A proline on a loop of the target, a thioesterase domain-containing protein from Penicillium, is the landmark of this site, with aromatic and aliphatic side chains of a 73-residue minibinder gathered around it. The site also takes in a helical face and the target's C-terminal tail.

Target sequence: MAPTPESEVLSDADFEQSLHDYLNRMNDFAQTKSWYPDFNKLEISIENFSQTPNPSVTYRFRVIEELCNNANVLHGGCAVLLVDDLTTVLLGALSKPGLFTRMGASKHLSATLIRPLRQGEEARIVSEIEYSGKNRAVLRAKLYRVESGELCAILENDRANTDPPVKSNL

Starting binder: MKVEYLRPLGPFRTKDGAIVYLWLVKKDGKKGIAVLFDDDDELKEKLLDEDEIRKLLKPEDADYVIKSAEDDN

Modelled complex:
């Protein structure tokens, strides 16, 4: 009388490994672009993750000089780019054939910048899938200053699924 | 090809600079590695053996991928 799983859910160990796999390879892949910040220097780490109630992952990093504007604070555009990539990691780690195997494409990407993060400060990004369906995923992220716990930014990434159709025998 | 998809392994940069998406799968009770690719507006899969993986990927990536397909017993 064991329940029959109707949908595939990764074990926590597999989910964690997939997050690390995508994060690690995203950083390597991202460094091939000339205008793209060198996120390799951030040494981003995964602090926490959960698949319930909504899939989420929490990252830690230090605000290094290369990410800052002339006022020595995290550049708002850099924050948006980082969140675009890191929320996409979450989608990739949970992808299935026909559902975000190609990590999708952003259709709406926005940020509300609330408080500055200064060079040298530790930051926390809490990312979450709010909704995921066959055609679309809505991801949110919140950026915090670790020392104070203050909310610094709220970000949203709406992504379209770009996978081609899956035939029944795949 | 009817396989069970266990988890994605993520994108890999191949030796020739392309990006491929690899998956840990199970077929007939055995773990394996599949690449998913777009062919004629359909998503297709191909199982890769160890020799194909080593030809495709840098040595450290190939070792990791091959190890991921080993049974845990």
């Amino acid at each position: 009388m064991a329940p029959t799983p109707e949908s595939e859910v990764l074990s926590d160990a597999d989910f964690e490994q997939s997050l690390h796999d995508y994060l690690n390879r995203m950083n390597d892949f991202a460094q091939t672009k000339s205008w793209y910040p060198d996120f390799n220097k951030l040494e981003i780490s995964i602090e926490n993750f959960s698949q319930t109630p909504n899939p989420s992952v929490t990252y830690r990093f230090r605000v290094i000089e290369e990410l800052c504007n002339n006022a020595n604070v995290l550049h708002g555009g850099c924050a948006v780019l980082l969140v675009d990539d890191l929320t996409t990691v979450l989608l990739g780690a949970l992808s299935k054939p026909g559902l975000f195997t190609r990590m999708g494409a952003s259709k709406h990407l926005s940020a509300t910048l609330i408080r500055p993060l200064r060079q040298g400060e530790e930051a926390r990004i809490v990312s979450e899938i709010e909704y995921s369906g066959k055609n679309r995923a809505v991801l949110r992220a919140k950026l915090y200053r670790v020392e104070s716990g203050e909310l610094c930014a709220i970000l949203e990434n709406d992504r379209a699924n770009t996978d081609p159709p899956v035939k029944s025998n795949l | 090809m009817k396989v069970e998809y266990l988890r994605p392994l993520g994108p890999f940069r191949t030796k020739d600079g392309a990006i491929v998406y690899l998956w840990l799968v199970k077929k007939d009770g055995k773990k394996g590695i599949a690449v998913l690719f777009d062919d004629d507006d359909e998503l297709k899969e191909k199982l890769l053996d160890e020799d194909e993986i080593r030809k495709l990927l840098k040595p450290e990536d190939a070792d990791y991928v091959i190890k991921s397909a080993e049974d845990d017993n």

All structures here are modelled, and every verdict on binding is a prediction drawn from them, not a measurement. Each trial mutates the current lead, initially the starting binder, and is compared with it.

## Trial 1: Arg7 and Gly10

p.Arg7Asn/p.Gly10Asp changes the binder's first strand. Arg7 lies against target Asp14 and Gln17 and forms a salt bridge with Asp21, while Gly10 grazes target Tyr22 and Arg25. Under these mutations, predicted affinity moves sharply downward, and both are dropped. The variant cannot be placed reliably. Removing a positive charge and adding a negative one near the target's aspartates probably hurts, but the effects cannot be separated.

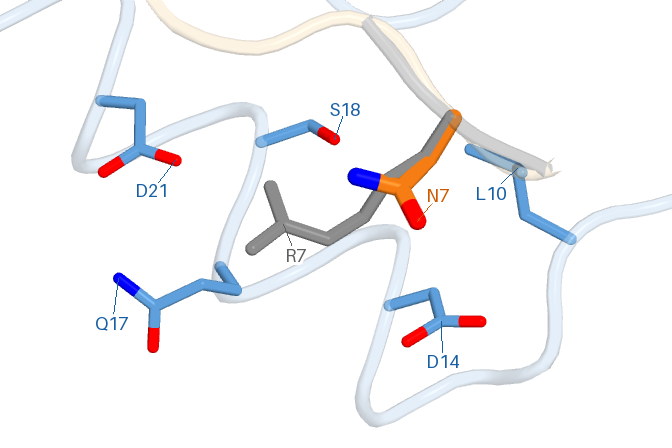
Binder p.Arg7Asn overlaid on the earlier pose, with the old side chain gray, the new one orange, and target Leu10, Asp14, Gln17, Ser18 and Asp21 blue. Only one of the repeated predictions is pictured each time, with dashes for its possible hydrogen bonds; the description keeps to bonds found in a majority of the models.

## Trial 2: Lys2 and Asp38

p.Lys2Arg/p.Asp38Ser alters a loop lysine that brushes target Asn169 and a third-strand aspartate that pairs with target Arg102 and rests on Pro164. In the modelling, the combination appears to be neutral for binding, and the current lead stands. Arg2 finds no lasting partner, and Ser38 only skims target Arg102 and Pro164, so this salt bridge seems dispensable.

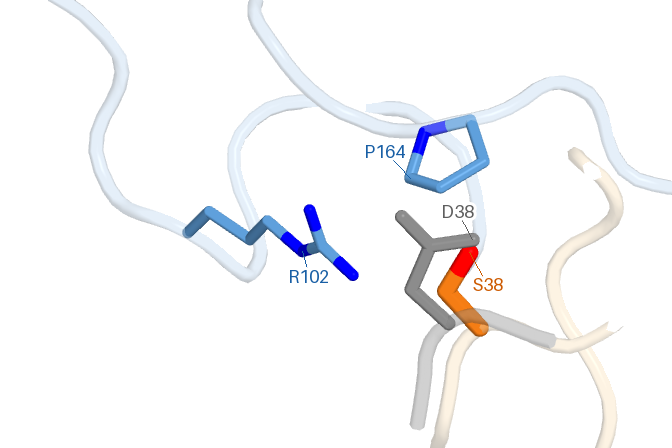
Binder p.Asp38Ser with target Arg102 and Pro164.

## Trial 3: Tyr64

p.Tyr64Phe removes the hydroxyl from a second-helix tyrosine that hydrogen-bonds to target Gln17 and Asp21. With this mutation, affinity is expected to stay put, and tyrosine is retained. The ring still lies against target Asp21. The lost hydrogen bonds may be worth little more than those water would supply.

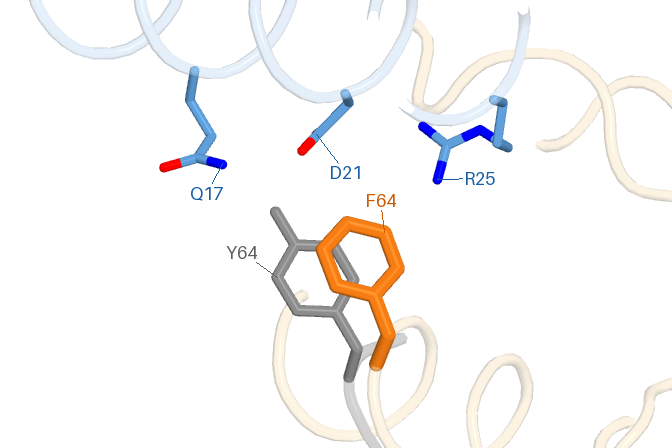
Binder p.Tyr64Phe with target Gln17, Asp21 and Arg25.

## Trial 4: Tyr5

p.Tyr5Ala removes a first-strand ring resting on the landmark proline, target Pro97. As a result, predicted affinity is neither gained nor lost, and the mutation is left behind. Alanine still reaches the proline, which suggests a small side chain suffices. Binder Glu42 also loses its salt bridge to target Lys167, at no evident net cost.

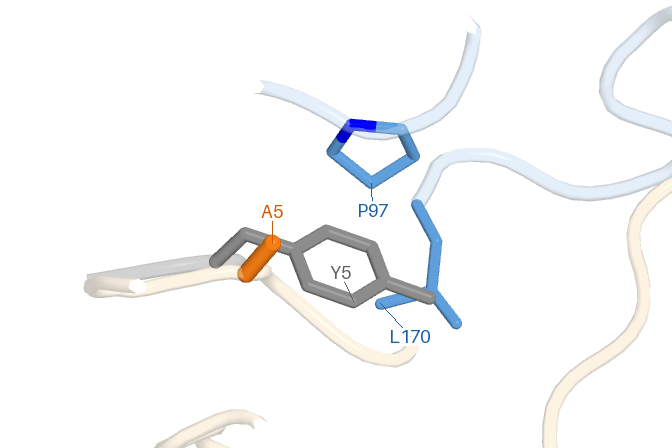
Binder p.Tyr5Ala with target Pro97 and Leu170.

## Trial 5: Lys2

p.Lys2Thr revisits the lysine that brushes target Asn169. Under this mutation, computed affinity does not move, and neither does the current lead. Like arginine, threonine makes no persistent contact, so the position looks peripheral.

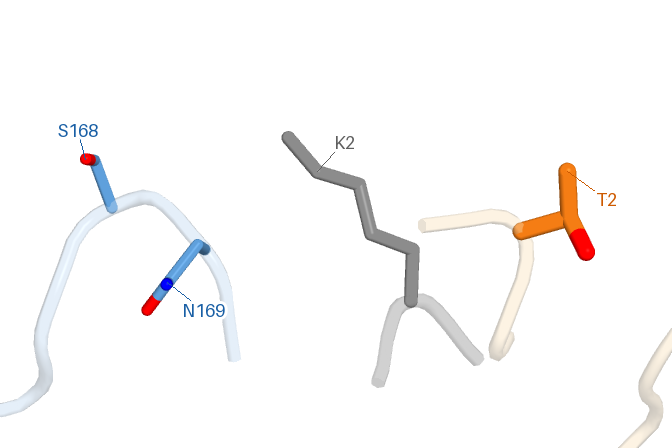
Binder p.Lys2Thr with target Ser168 and Asn169.

## Trial 6: Lys44

p.Lys44Asp reverses the charge of a fourth-strand residue in glancing contact with target Leu170. By prediction, it appears to boost binding, and it enters the current lead. Asp44 now lies against target Lys167 and forms a salt bridge with it, replacing the one from binder Glu42. Binder Leu43 gains a backbone hydrogen bond to the same lysine. Removing a positive charge beside that lysine plausibly lets the tail pair more closely with the strand.

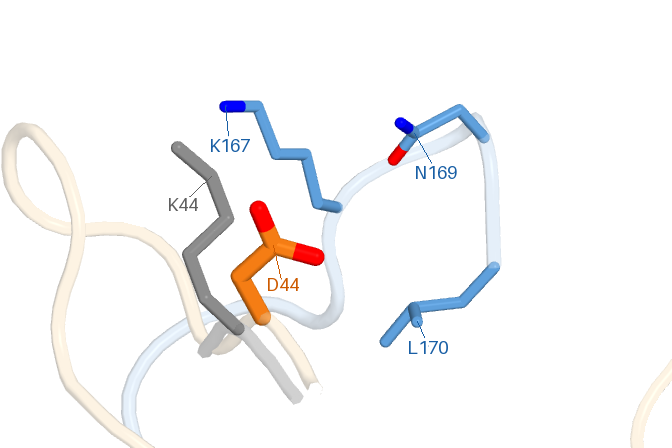
Binder p.Lys44Asp with target Lys167, Asn169 and Leu170.

## Trial 7: Leu43 and Asp44

p.Leu43Glu/p.Asp44Ala replaces the newly bridging aspartate and its neighbour, a leucine nestled against target Pro97, Pro164 and Val166. With both in place, affinity is expected to decrease, so neither is kept. Glu43 preserves the backbone bonds to target Pro165 and Lys167, but of its packing partners keeps only Pro164, and it sits near the like charge of target Asp163. Ala44 cannot form the salt bridge. Lost packing, repulsion and the missing bridge could each contribute.

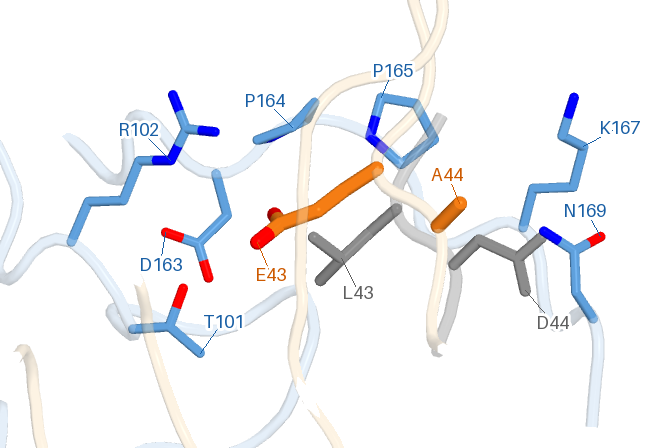
Binder p.Leu43Glu/p.Asp44Ala with target Thr101, Arg102, Asp163, Pro164, Pro165, Lys167 and Asn169.

## Trial 8: Pro8 to threonine

p.Pro8Thr replaces a first-strand proline that sits against target Tyr22 and Ala93 and hydrogen-bonds through its backbone to target Ser18. As a result, a great deal of predicted affinity is lost, and proline stays. No dependable bound arrangement emerges. The compact, nonpolar ring may both fit this spot and hold the backbone in position.

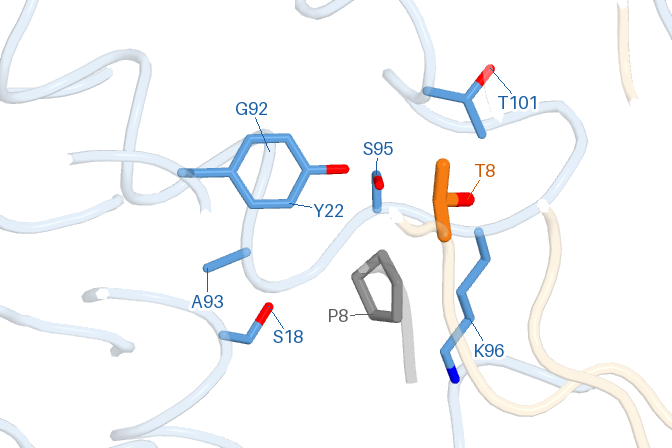
Binder p.Pro8Thr with target Ser18, Tyr22, Gly92, Ala93, Ser95, Lys96 and Thr101.

## Trial 9: Pro8 to leucine

p.Pro8Leu puts a larger hydrophobic residue where the proline meets target Tyr22 and Ala93. Under this mutation, modelled affinity moves steeply downward, and it is discarded. The binder's placement is again uncertain. Since polar and greasy replacements both fare badly, proline's shape and rigidity are probably what count.

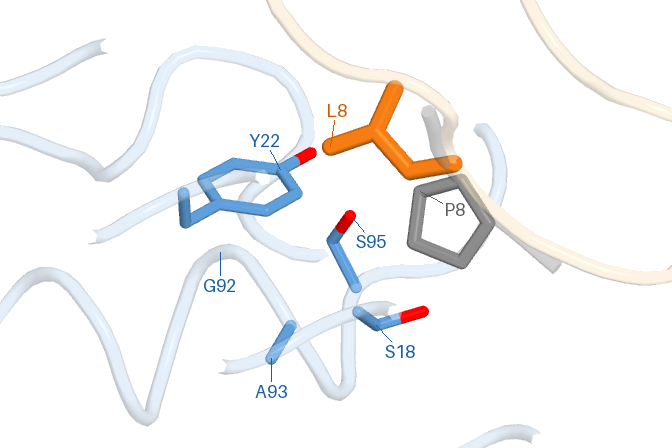
Binder p.Pro8Leu overlaid on the earlier pose, with target Ser18, Tyr22, Gly92, Ala93 and Ser95.

## Trial 10: Leu9

p.Leu9Ala trims the next residue, whose backbone hydrogen-bonds to target Arg25. In the modelling, this appears to boost binding, and it is carried forward. Ala9 merely grazes target Asp21 and Tyr22, but binder Val3, Pro11 and Ile19 gain contacts with target Leu170, Arg25 and Phe29, respectively. Meanwhile binder Leu43 leaves target Pro97, and binder Asp44 loses its bridge to target Lys167, so that bridge is apparently not essential. The smaller side chain may let the binder settle differently against the helical face.

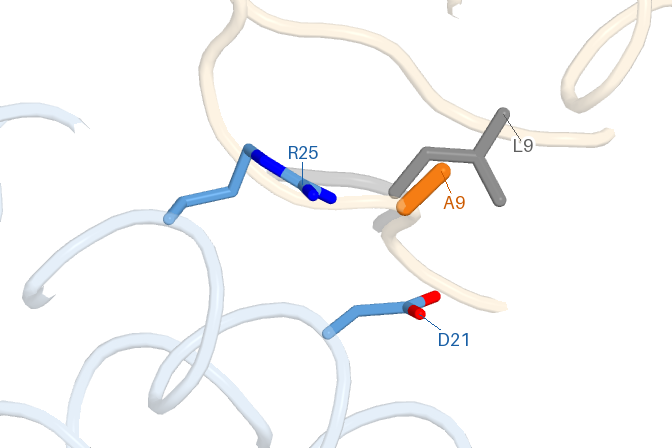
Binder p.Leu9Ala with target Asp21 and Arg25.

## Trial 11: Lys27

p.Lys27Phe substitutes a ring for a second-strand lysine lying against target Leu170. With this mutation, affinity is expected to decrease greatly, and the current lead stands. Phe27 has no stable contact with the target. Binder Ala34 also loses its packing against target Leu170, and binder Trp23 and Asp40 lose hydrogen bonds to target Ser95 and Arg102, respectively. Gains elsewhere, including a salt bridge from binder Asp39 to target Lys167, do not compensate. A flexible lysine may accommodate the tail's end better than a rigid ring.

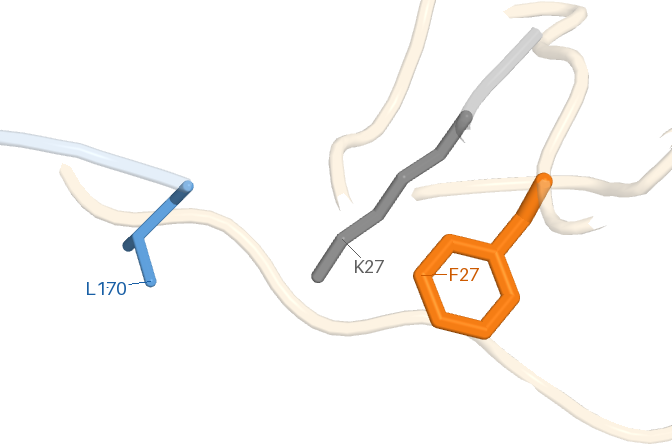
Binder p.Lys27Phe with target Leu170.

## Trial 12: Trp23 and Asp72

p.Trp23Tyr/p.Asp72Leu changes the second strand and a loop. Trp23 covers target Ser95, Lys96, Pro97 and Thr101 and hydrogen-bonds to the Ser95 backbone, while Asp72 has no regular target partner. As a result of the pair, predicted affinity is gained, and both join the current lead. Tyr23 keeps the packing and hydrogen-bonds to both target Ser95 and Thr101, while Leu72 just brushes target Asp14. A hydroxyl-bearing ring plausibly suits this partly polar loop, but neither mutation is tested alone.

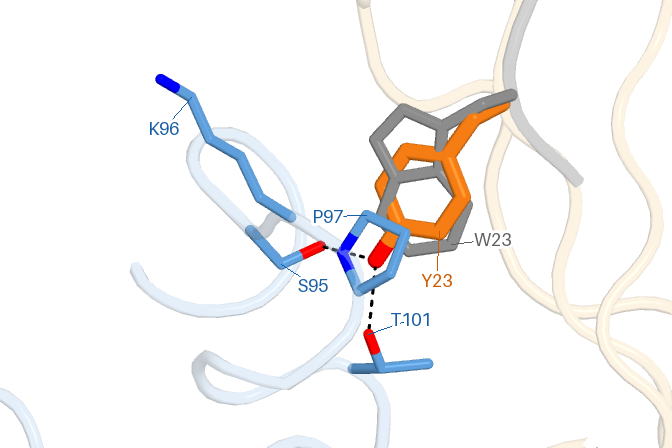
Binder p.Trp23Tyr with target Ser95, Lys96, Pro97 and Thr101.

## Trial 13: Leu36

p.Leu36Met lengthens a third-strand side chain resting on target Pro97. Under this mutation, computed affinity moves downward, so leucine remains. Met36 keeps that contact and also reaches target Val166, so the contacts do not explain the decline. Ordering a more flexible side chain may carry a cost.

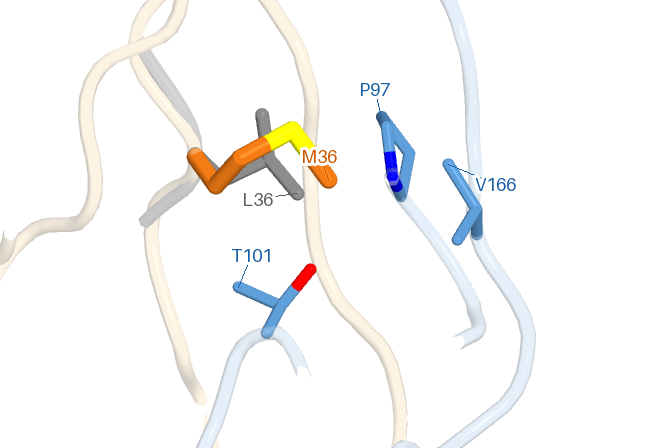
Binder p.Leu36Met with target Pro97, Thr101 and Val166.

## Trial 14: Ala34 and Leu43

p.Ala34Ser/p.Leu43Phe alters a third-strand alanine that skims target Leu170 and the leucine now seated against target Thr101, Asp163, Pro164 and Val166. By prediction, the pair appears to be neutral for binding, and it is not adopted. Ser34 remains marginal, while Phe43 keeps the leucine's packing and backbone bonds and adds target Arg102. There seems to be room for a larger hydrophobe, with no clear reward.

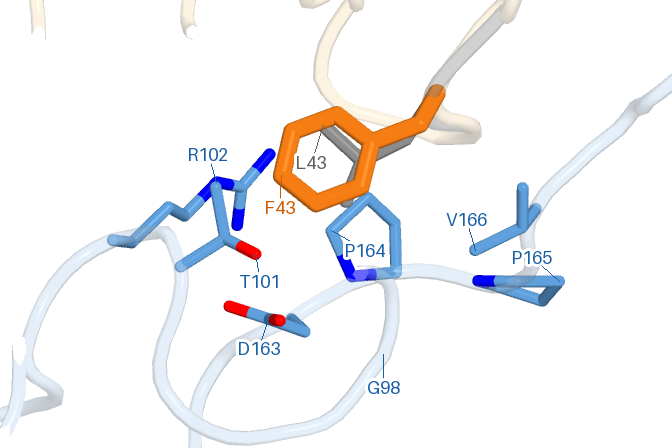
Binder p.Leu43Phe with target Gly98, Thr101, Arg102, Asp163, Pro164, Pro165 and Val166.

## Trial 15: Asp49

p.Asp49Ser neutralizes a loop residue with no sustained target contact. With this mutation, affinity is expected to stay put, and aspartate is retained. Serine finds no partner either, which probably explains the indifference.

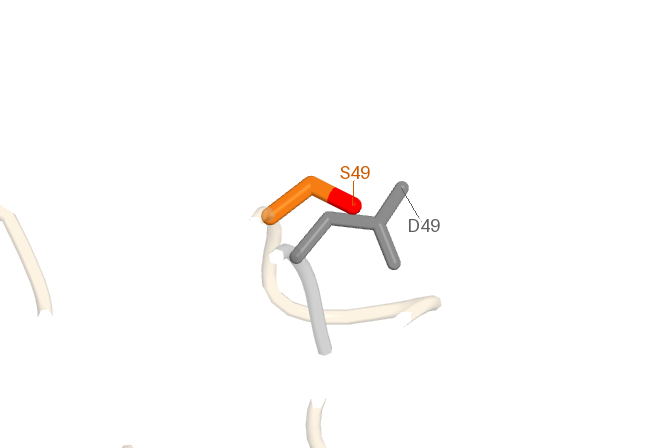
Binder p.Asp49Ser, with no target residue near enough to draw.

## What the target wants

The best design comes from trial 12 and carries p.Leu9Ala/p.Trp23Tyr/p.Lys44Asp/p.Asp72Leu. It is predicted to bind far better than the starting binder, and its interface is modelled with confidence.

Final binder: MKVEYLRPAGPFRTKDGAIVYLYLVKKDGKKGIAVLFDDDDELDEKLLDEDEIRKLLKPEDADYVIKSAEDLN

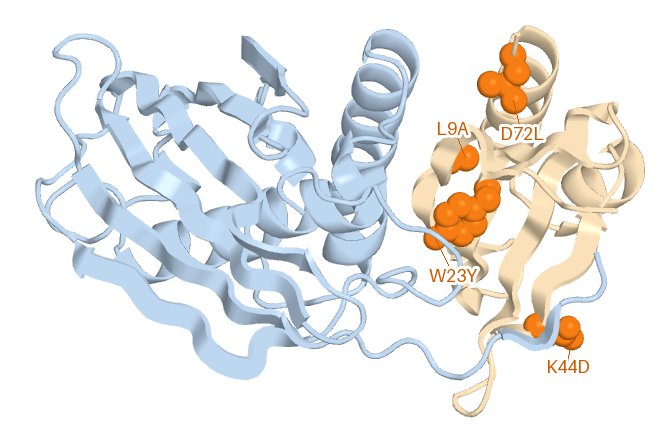
The final complex, with the target pale blue, the binder pale orange, and side chains that differ from the start as orange spheres.

Against the helical face, the predictions favor a binder with proline at position 8, meeting target Tyr22 and Ala93, a small residue at 9, and probably arginine at 7 opposite target Asp21. At the target's Pro97 loop, they favor leucine over methionine at binder position 36 and a hydrogen-bonding aromatic at 23, with tyrosine preferred when accompanied by Leu72.

Along the target's tail, they favor backbone pairing through binder residues 43 and 45, a hydrophobic side chain at 43, aspartate over lysine at 44, and lysine at 27 against target Leu170. Binder positions 2, 5, 34, 38, 49 and 64 tolerate the mutations tried. The predictions argue against replacing binder Pro8 or putting phenylalanine at 27 and, on the evidence of paired mutations only, against acidic residues at 10 or 43.